# Designing a minibinder against Cas2

The target was the CRISPR-associated endoribonuclease Cas2 from a bacterium of the Terrabacteria group, and the binder was a 76-residue miniprotein.

Target sequence: MRILVMFDLPIATKAERRAYSDFRKFLVKDGYCMEQFSVYSRITLGRDALASHIARLKDNLPETGSVTVFSMTEKQFEDRMVLLGKARRDHSNDYGAQMTLFF

Starting binder sequence: PPEKYRIILIFLDEKAIEGLIGYFIAPGYKKAKVRYFDENGELLKEETVKLDSENTLRLDPKDVPNVRSVIIDFQQ

This is the structural model for those sequences.
Amino acid sequence: MRILVMFDLPIATKAERRAYSDFRKFLVKDGYCMEQFSVYSRITLGRDALASHIARLKDNLPETGSVTVFSMTEKQFEDRMVLLGKARRDHSNDYGAQMTLFF
Amino acid sequence: PPEKYRIILIFLDEKAIEGLIGYFIAPGYKKAKVRYFDENGELLKEETVKLDSENTLRLDPKDVPNVRSVIIDFQQ
């Protein structure tokens, strides 16, 4: 199975940019590989291991950040990565943040 | 965190749903309204989930038969 992690962290202040960098370093240290900007993945051995990965993500996420995690098969991950090249985050929305994901 | 945060999931076929589980960790929000739609855009289910000590919404799209899209609206 594969875990896909997408994070949304503010970077307006020096402290926020440091927190962003530290979270990226944590992901790499915890076995994740960068797939694209703010999108990381790793292999997991099952649902029990998934709970441990989620707990560590929560422990290292800055208070002002959010993270979206998907557990999927290797086939779904392969198909999703092709679609990620076509997916866009809409940051021009004046009413808030929006993210659209295709599976 | 923004006052409103929305995630939209689009499932291109039934294979996209099998074995897929989402975890949405949103510490800046208190609850989420989740709406599930079929291939025709008809509402299948709507629920409001309170994000307490876990700050996590868990979503398994297989729990809603015929789902093809999901809109998640996080609220402070």
């Amino acid at each position: 199975m594969r875990i896909l992690v997408m994070f949304d962290l503010p970077i307006a202040t020096k402290a926020e940019r440091r927190a962003y960098s530290d979270f990226r370093k944590f992901l790499v240290k915890d076995g994740y590989c960068m797939e694209q900007f703010s999108v990381y993945s790793r292999i997991t051995l099952g649902r029990d291991a998934l709970a441990s990965h989620i707990a560590r993500l929560k422990d290292n996420l800055p208070e002002t950040g959010s993270v979206t995690v998907f557990s999927m098969t290797e086939k779904q991950f392969e198909d999703r990565m092709v679609l990620l090249g076509k997916a866009r985050r809409d940051h021009s929305n004046d009413y808030g943040a929006q993210m659209t994901l295709f599976f | 965190p923004p006052e409103k945060y929305r995630i939209i999931l689009i499932f291109l076929d039934e294979k996209a749903i099998e074995g897929l589980i989402g975890y949405f960790i949103a510490p800046g929000y208190k609850k989420a309204k989740v709406r599930y739609f079929d291939e025709n855009g008809e509402l299948l289910k709507e629920e409001t989930v309170k994000l307490d000590s876990e700050n996590t919404l868990r979503l398994d799209p297989k729990d809603v038969p015929n789902v093809r899209s999901v809109i998640i609206d996080f609220q402070q």

The site centered on two target strands. The binder's first strand paired with the target's C-terminal strand, A97 to F103, and its second strand paired with target S66 to S71, beside a helix bearing target R47, L50, I54 and K58. The loop connecting the binder strands lay against target Q76 and F103.

All structures and binding outcomes here were computed predictions, and none came from an experiment. Each mutant was made from the best design so far and compared with it; changes always refer to binder residues.

## The paired strands and their connecting loop

Y5→L + L12→K + I17→G + Y23→E was predicted to be damaging, and the starting design was retained. Originally, binder Y5 rested on target A97, binder L12 on target L83 and F103, and binder Y23 on target L50 and I54, while binder I17 only grazed target Q76. The mutant could not be placed reliably, so its contacts were unknown. A charged glutamate facing the nonpolar side of the helix may have been costly, but no single change could be blamed.

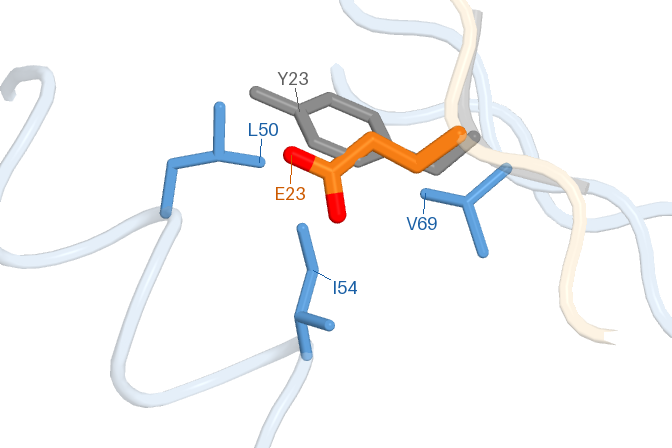
Binder Y23→E with target L50, I54 and V69, showing the old side chain in gray, the new one in orange and target residues in blue. In every panel, a dashed line is a polar contact in that particular model; only those that persist from model to model count as bonds in the text.

L20→T alone was predicted to be severely damaging and was discarded. Binder L20 had reached from the loop into a hydrophobic cluster of target F70, M72 and F103. With threonine, no dependable binding arrangement emerged. Being shorter and partly polar, it probably could not fill that space as leucine did.

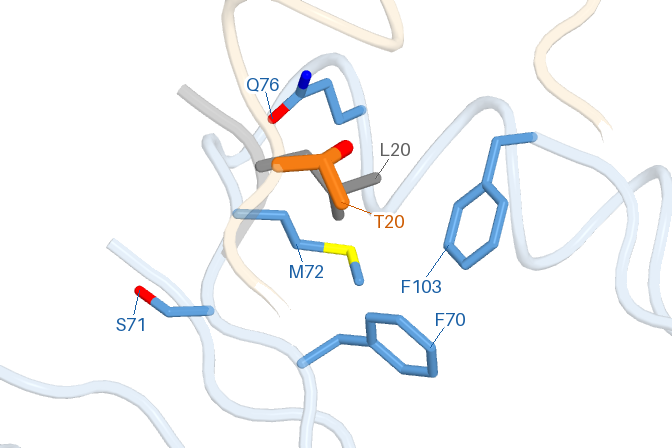
Binder L20→T laid onto the earlier design's pose, with target F70, M72, Q76 and F103.

## Along the second strand

I25→Y was predicted to be tolerated, with no clear gain, so isoleucine stayed. Binder I25 had touched target K58 and V67. Tyrosine preserved the packing and backbone pairing with target V67, leaned on target L61 and hydrogen-bonded to the backbone of target P62. Other contacts shifted both ways: binder Y5 gained a hydrogen bond to target S66, for example, while binder T56 lost its bond to target K58. The gains and losses may have cancelled.

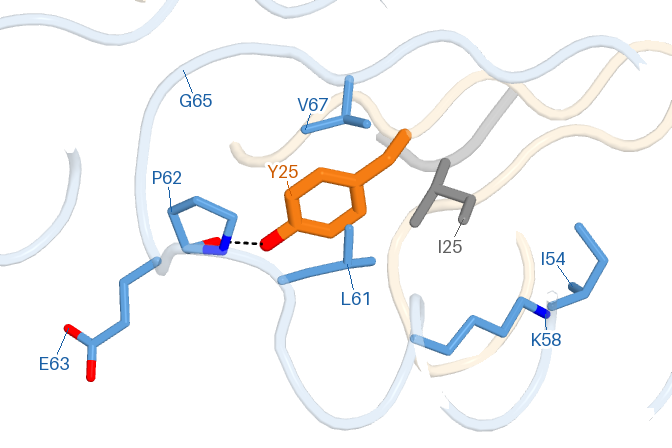
Binder I25→Y with target K58, L61, P62 and V67.

The prediction for F24→Q was that it would be damaging, and it was dropped. Binder F24 had covered target T68 and F70, whereas the mutant's position on the target was uncertain. A flexible, polar amide was probably a poor substitute for a ring on this partly aromatic surface.

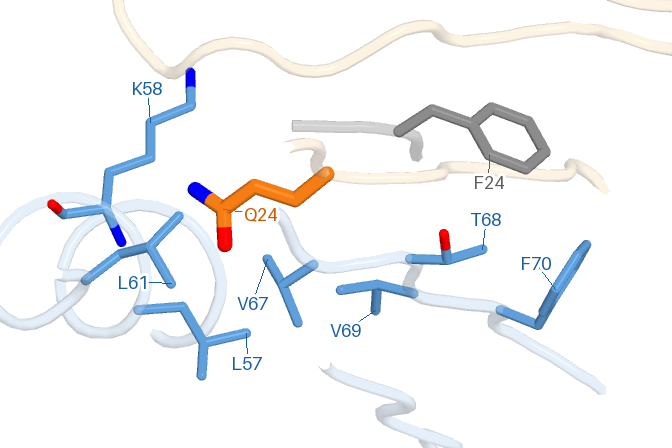
Binder F24→Q laid onto the earlier design's pose, with target V67, T68, V69 and F70.

F24→W was predicted to be strongly damaging, leaving phenylalanine in place. No trustworthy complex was obtained to show what became of the contacts with target T68 and F70. Since tryptophan is also aromatic, the result suggested that ring size and shape mattered here as well as hydrophobicity.

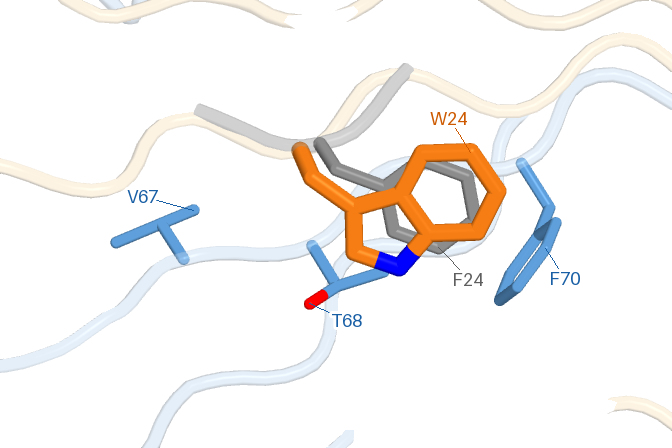
Binder F24→W with target V67, T68 and F70.

A26→M + D60→E was predicted to be advantageous and became the best design so far. Just past the second strand, binder A26 had scarcely reached target S66, and the longer methionine settled against it. Binder position 60, in another loop, had no persistent target contact with either acid. Elsewhere, binder Y5 gained a hydrogen bond to target D8, and binder A16 lost its bond to target Q76. The added packing was a plausible explanation, although neither change was tested alone.

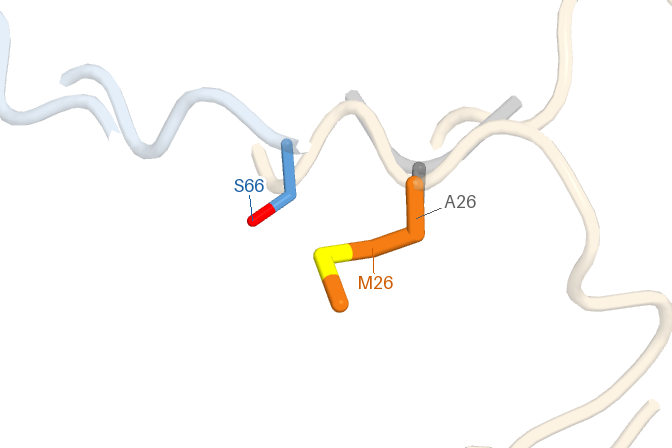
Binder A26→M with target S66.

## The first strand and the loop beyond it

I8→L + L9→F, in the first strand, was predicted to be damaging and was not kept. Binder L8 preserved the backbone pairing with target M99 and L101 and the contact with target T100, but lost isoleucine's contact with target Q98. Binder F9 reached target F70 in addition to L101 and F103. Among other shifts, binder L12 left target L83 and binder K15 lost its bond to target Q76, though binder A16 regained one. Leucine's weaker preference for strands, or crowding by the new ring, may have outweighed the added contacts.

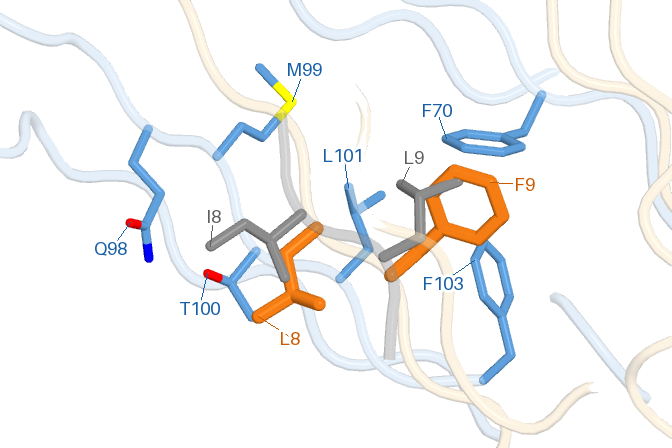
Binder I8→L + L9→F with target F70, Q98, T100, L101 and F103.

A heavily damaging effect was predicted for A16→Y + E18→S + M26→S + T56→F, which was set aside. Beforehand, binder A16 touched target F103, the backbone of binder E18 bonded to target Q76, binder M26 lay on target S66, and binder T56 hydrogen-bonded to target K58. The mutant had no reliable placement. Tyrosine may have been too large for alanine's space, and phenylalanine lacks threonine's hydroxyl, but the individual effects could not be separated.

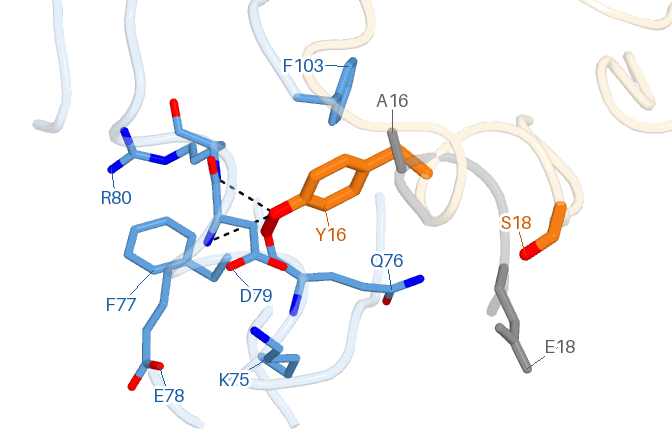
Binder A16→Y + E18→S with target Q76, D79 and F103.

R6→Q + I10→S + L12→K + G22→A was predicted to be advantageous, and all four changes were carried forward. Binder Q6 hydrogen-bonded to target Q98, where arginine had only rested against it. Binder S10 still touched target F102, while binder K12 gave up leucine's packing against target L83 and F103. All three positions kept their backbone pairing.

On the second strand, binder A22 set a methyl group against target F70, which glycine had hardly touched. Binder I21 gained contact with target R47 and binder A16 bonded to target Q76 again, while binder F24 and I25 lost packing against target F70 and V67, respectively. The polar match at position 6 and a better-filled, less flexible position 22 could both have helped, but the credit belonged to the set.

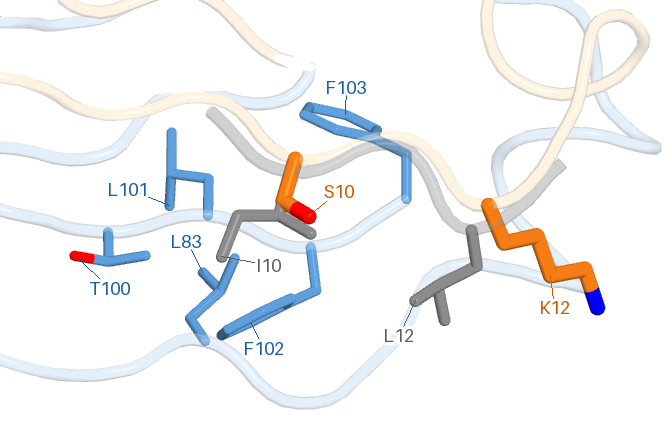
Binder I10→S + L12→K with target L83, L101, F102 and F103.

K12→F was predicted to be damaging, so lysine remained. Either residue made backbone hydrogen bonds with target F103, and the ring found no packing of its own. Binder Q6 gained packing against target Q98, but binder A16 lost its bond to target Q76. A large hydrophobic group without a partner may have unsettled the loop.

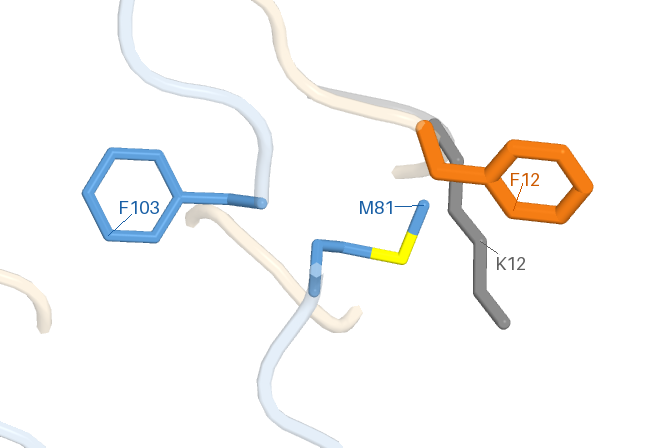
Binder K12→F with target M81 and F103.

For E18→F, the prediction was neutral: the change was tolerated but not adopted. Binder position 18 bonded to target Q76 through its backbone both before and after, which probably explained why such different side chains served about equally.

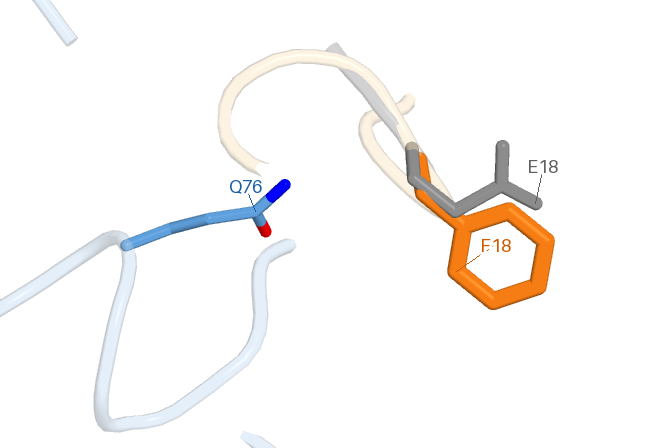
Binder E18→F with target Q76.

## Side chains across the shared sheet

F24→Q + R58→W was predicted to be very damaging and was rejected. Binder F24 had been resting on target T68, and binder R58 sat near the like charge of target R47. Any relief from removing that repulsion did not rescue the mutant, which could not be positioned with confidence. Glutamine at position 24 had already fared poorly alone in the starting design, so it was a likely contributor; the tryptophan's own effect remained unknown.

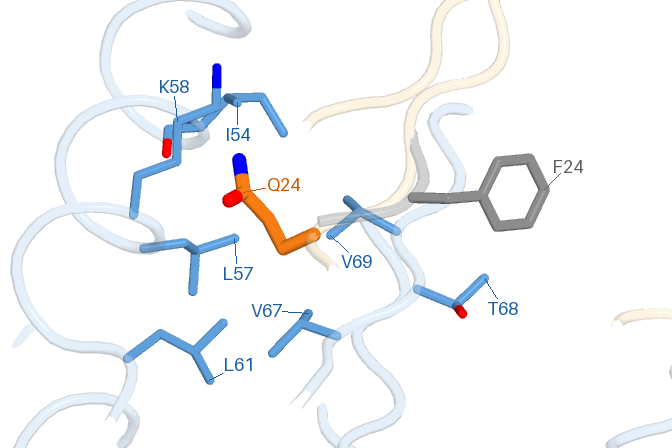
Binder F24→Q laid onto the earlier design's pose, with target V67, T68 and V69.

I8→M was predicted to be tolerated, leaving the best design so far unchanged. Like isoleucine, binder M8 paired with the backbone of target M99 and L101 and touched target T100. Binder A16 lost its bond to target Q76 and binder L20 its contact with target F103. The contacts did not explain why those losses carried no evident cost.

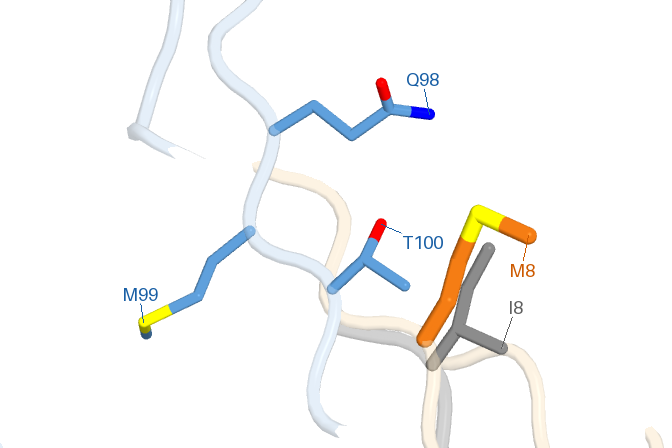
Binder I8→M with target Q98, M99 and T100.

Together, Q6→R + Y23→E were predicted to be damaging, and neither was kept. Restoring binder R6 exchanged the hydrogen bond to target Q98 for simple packing. Binder E23 kept the backbone pairing with target V69 and the contact with target I54, but no longer reached target L50. Either the lost hydrogen bond or a carboxylate on a hydrophobic patch could have accounted for the result.

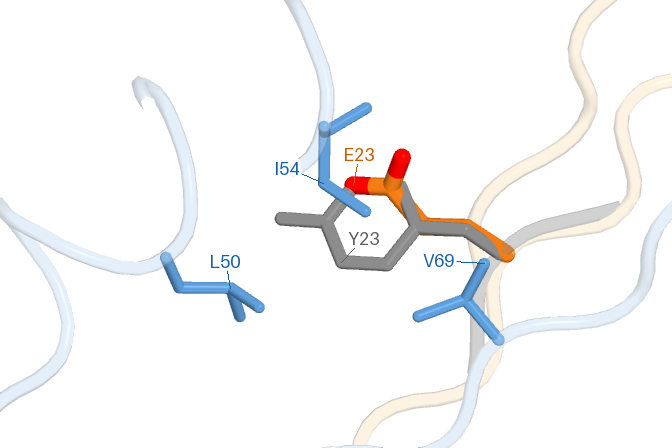
Binder Y23→E with target L50, I54 and V69.

L9→H + A16→L was predicted to be severely damaging and went no further. Binder L9 had bridged target F70 and L101, whereas histidine touched only F70. Binder L16 stayed against target F103 but lacked alanine's backbone bond to target Q76. Binder I8, S10 and I21 also lost packing against target T100, F102 and R47, respectively. A polar ring among nonpolar neighbors, extra bulk in the loop, or both may have loosened the wider interface.

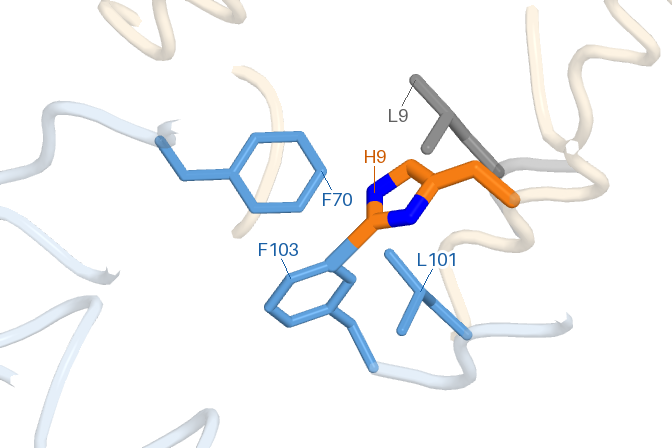
Binder L9→H with target F70, L101 and F103.

Y5→K was predicted to be advantageous and was adopted. At the beginning of the first strand, binder Y5 had hydrogen-bonded to target D8 and lain against target D8 and A97. Lysine instead formed a salt bridge with target D8 and a hydrogen bond with target S66, and binder L20 gained contact with target Q76. As the only change, it earned the credit, most likely by placing a positive charge beside the target's carboxylate.

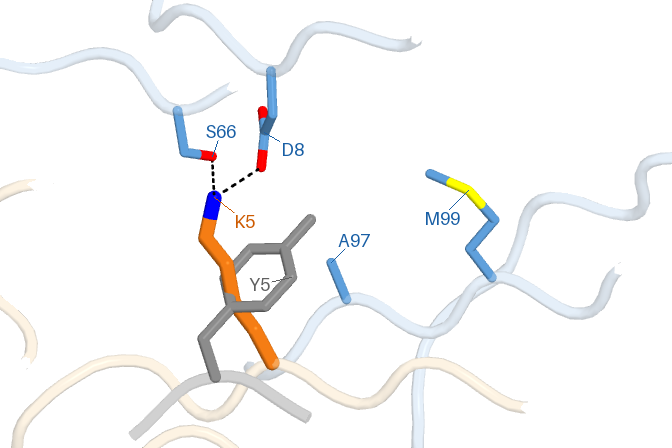
Binder Y5→K with target D8, S66, A97 and M99.

## The whole interface

The best design overall carried Y5→K + R6→Q + I10→S + L12→K + G22→A + A26→M + D60→E. Together these were predicted to be highly advantageous relative to the start, and the interface was modelled with confidence. In this complex binder E60 formed a salt bridge with target R47, a contact not seen when that change was introduced.

Final binder sequence: PPEKKQIILSFKDEKAIEGLIAYFIMPGYKKAKVRYFDENGELLKEETVKLDSENTLRLEPKDVPNVRSVIIDFQQ

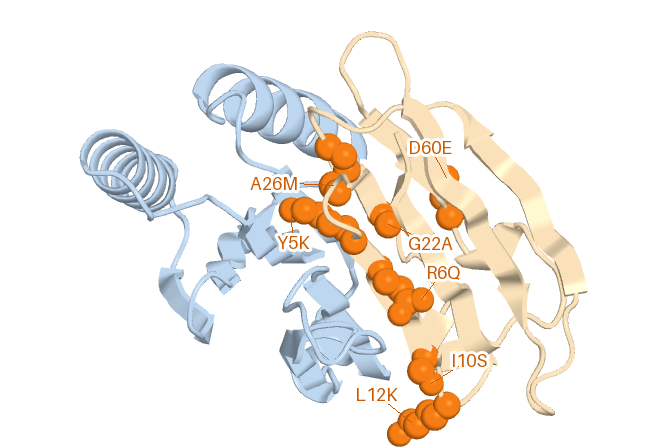
The whole final complex, with the target in pale blue, the binder in pale orange and side chains that differ from the start as orange spheres.

The predictions favored a binder that paired its backbone with both target strands and fitted nonpolar side chains closely around them. Binder L9, A16, L20 and A22 covered the cluster of target F70, M72, L101 and F103, binder F24 lay on target T68, and binder Y23 covered target L50 and I54. Single changes supported leucine at position 20 and phenylalanine at 24; evidence for the others came from combined changes.

Around that center, the favored design offered polar partners: most clearly binder K5 for target D8, along with binder Q6 for target Q98 and binder E54 and T56 for target K58. Binder positions 8, 18 and 25 each accepted a substitute that preserved their backbone hydrogen bonds. The predictions argued against polar replacements at binder positions 20 and 24, and less certainly at 9 and 23. They also disfavored tryptophan at 24, phenylalanine at 12 and possibly large side chains at 16.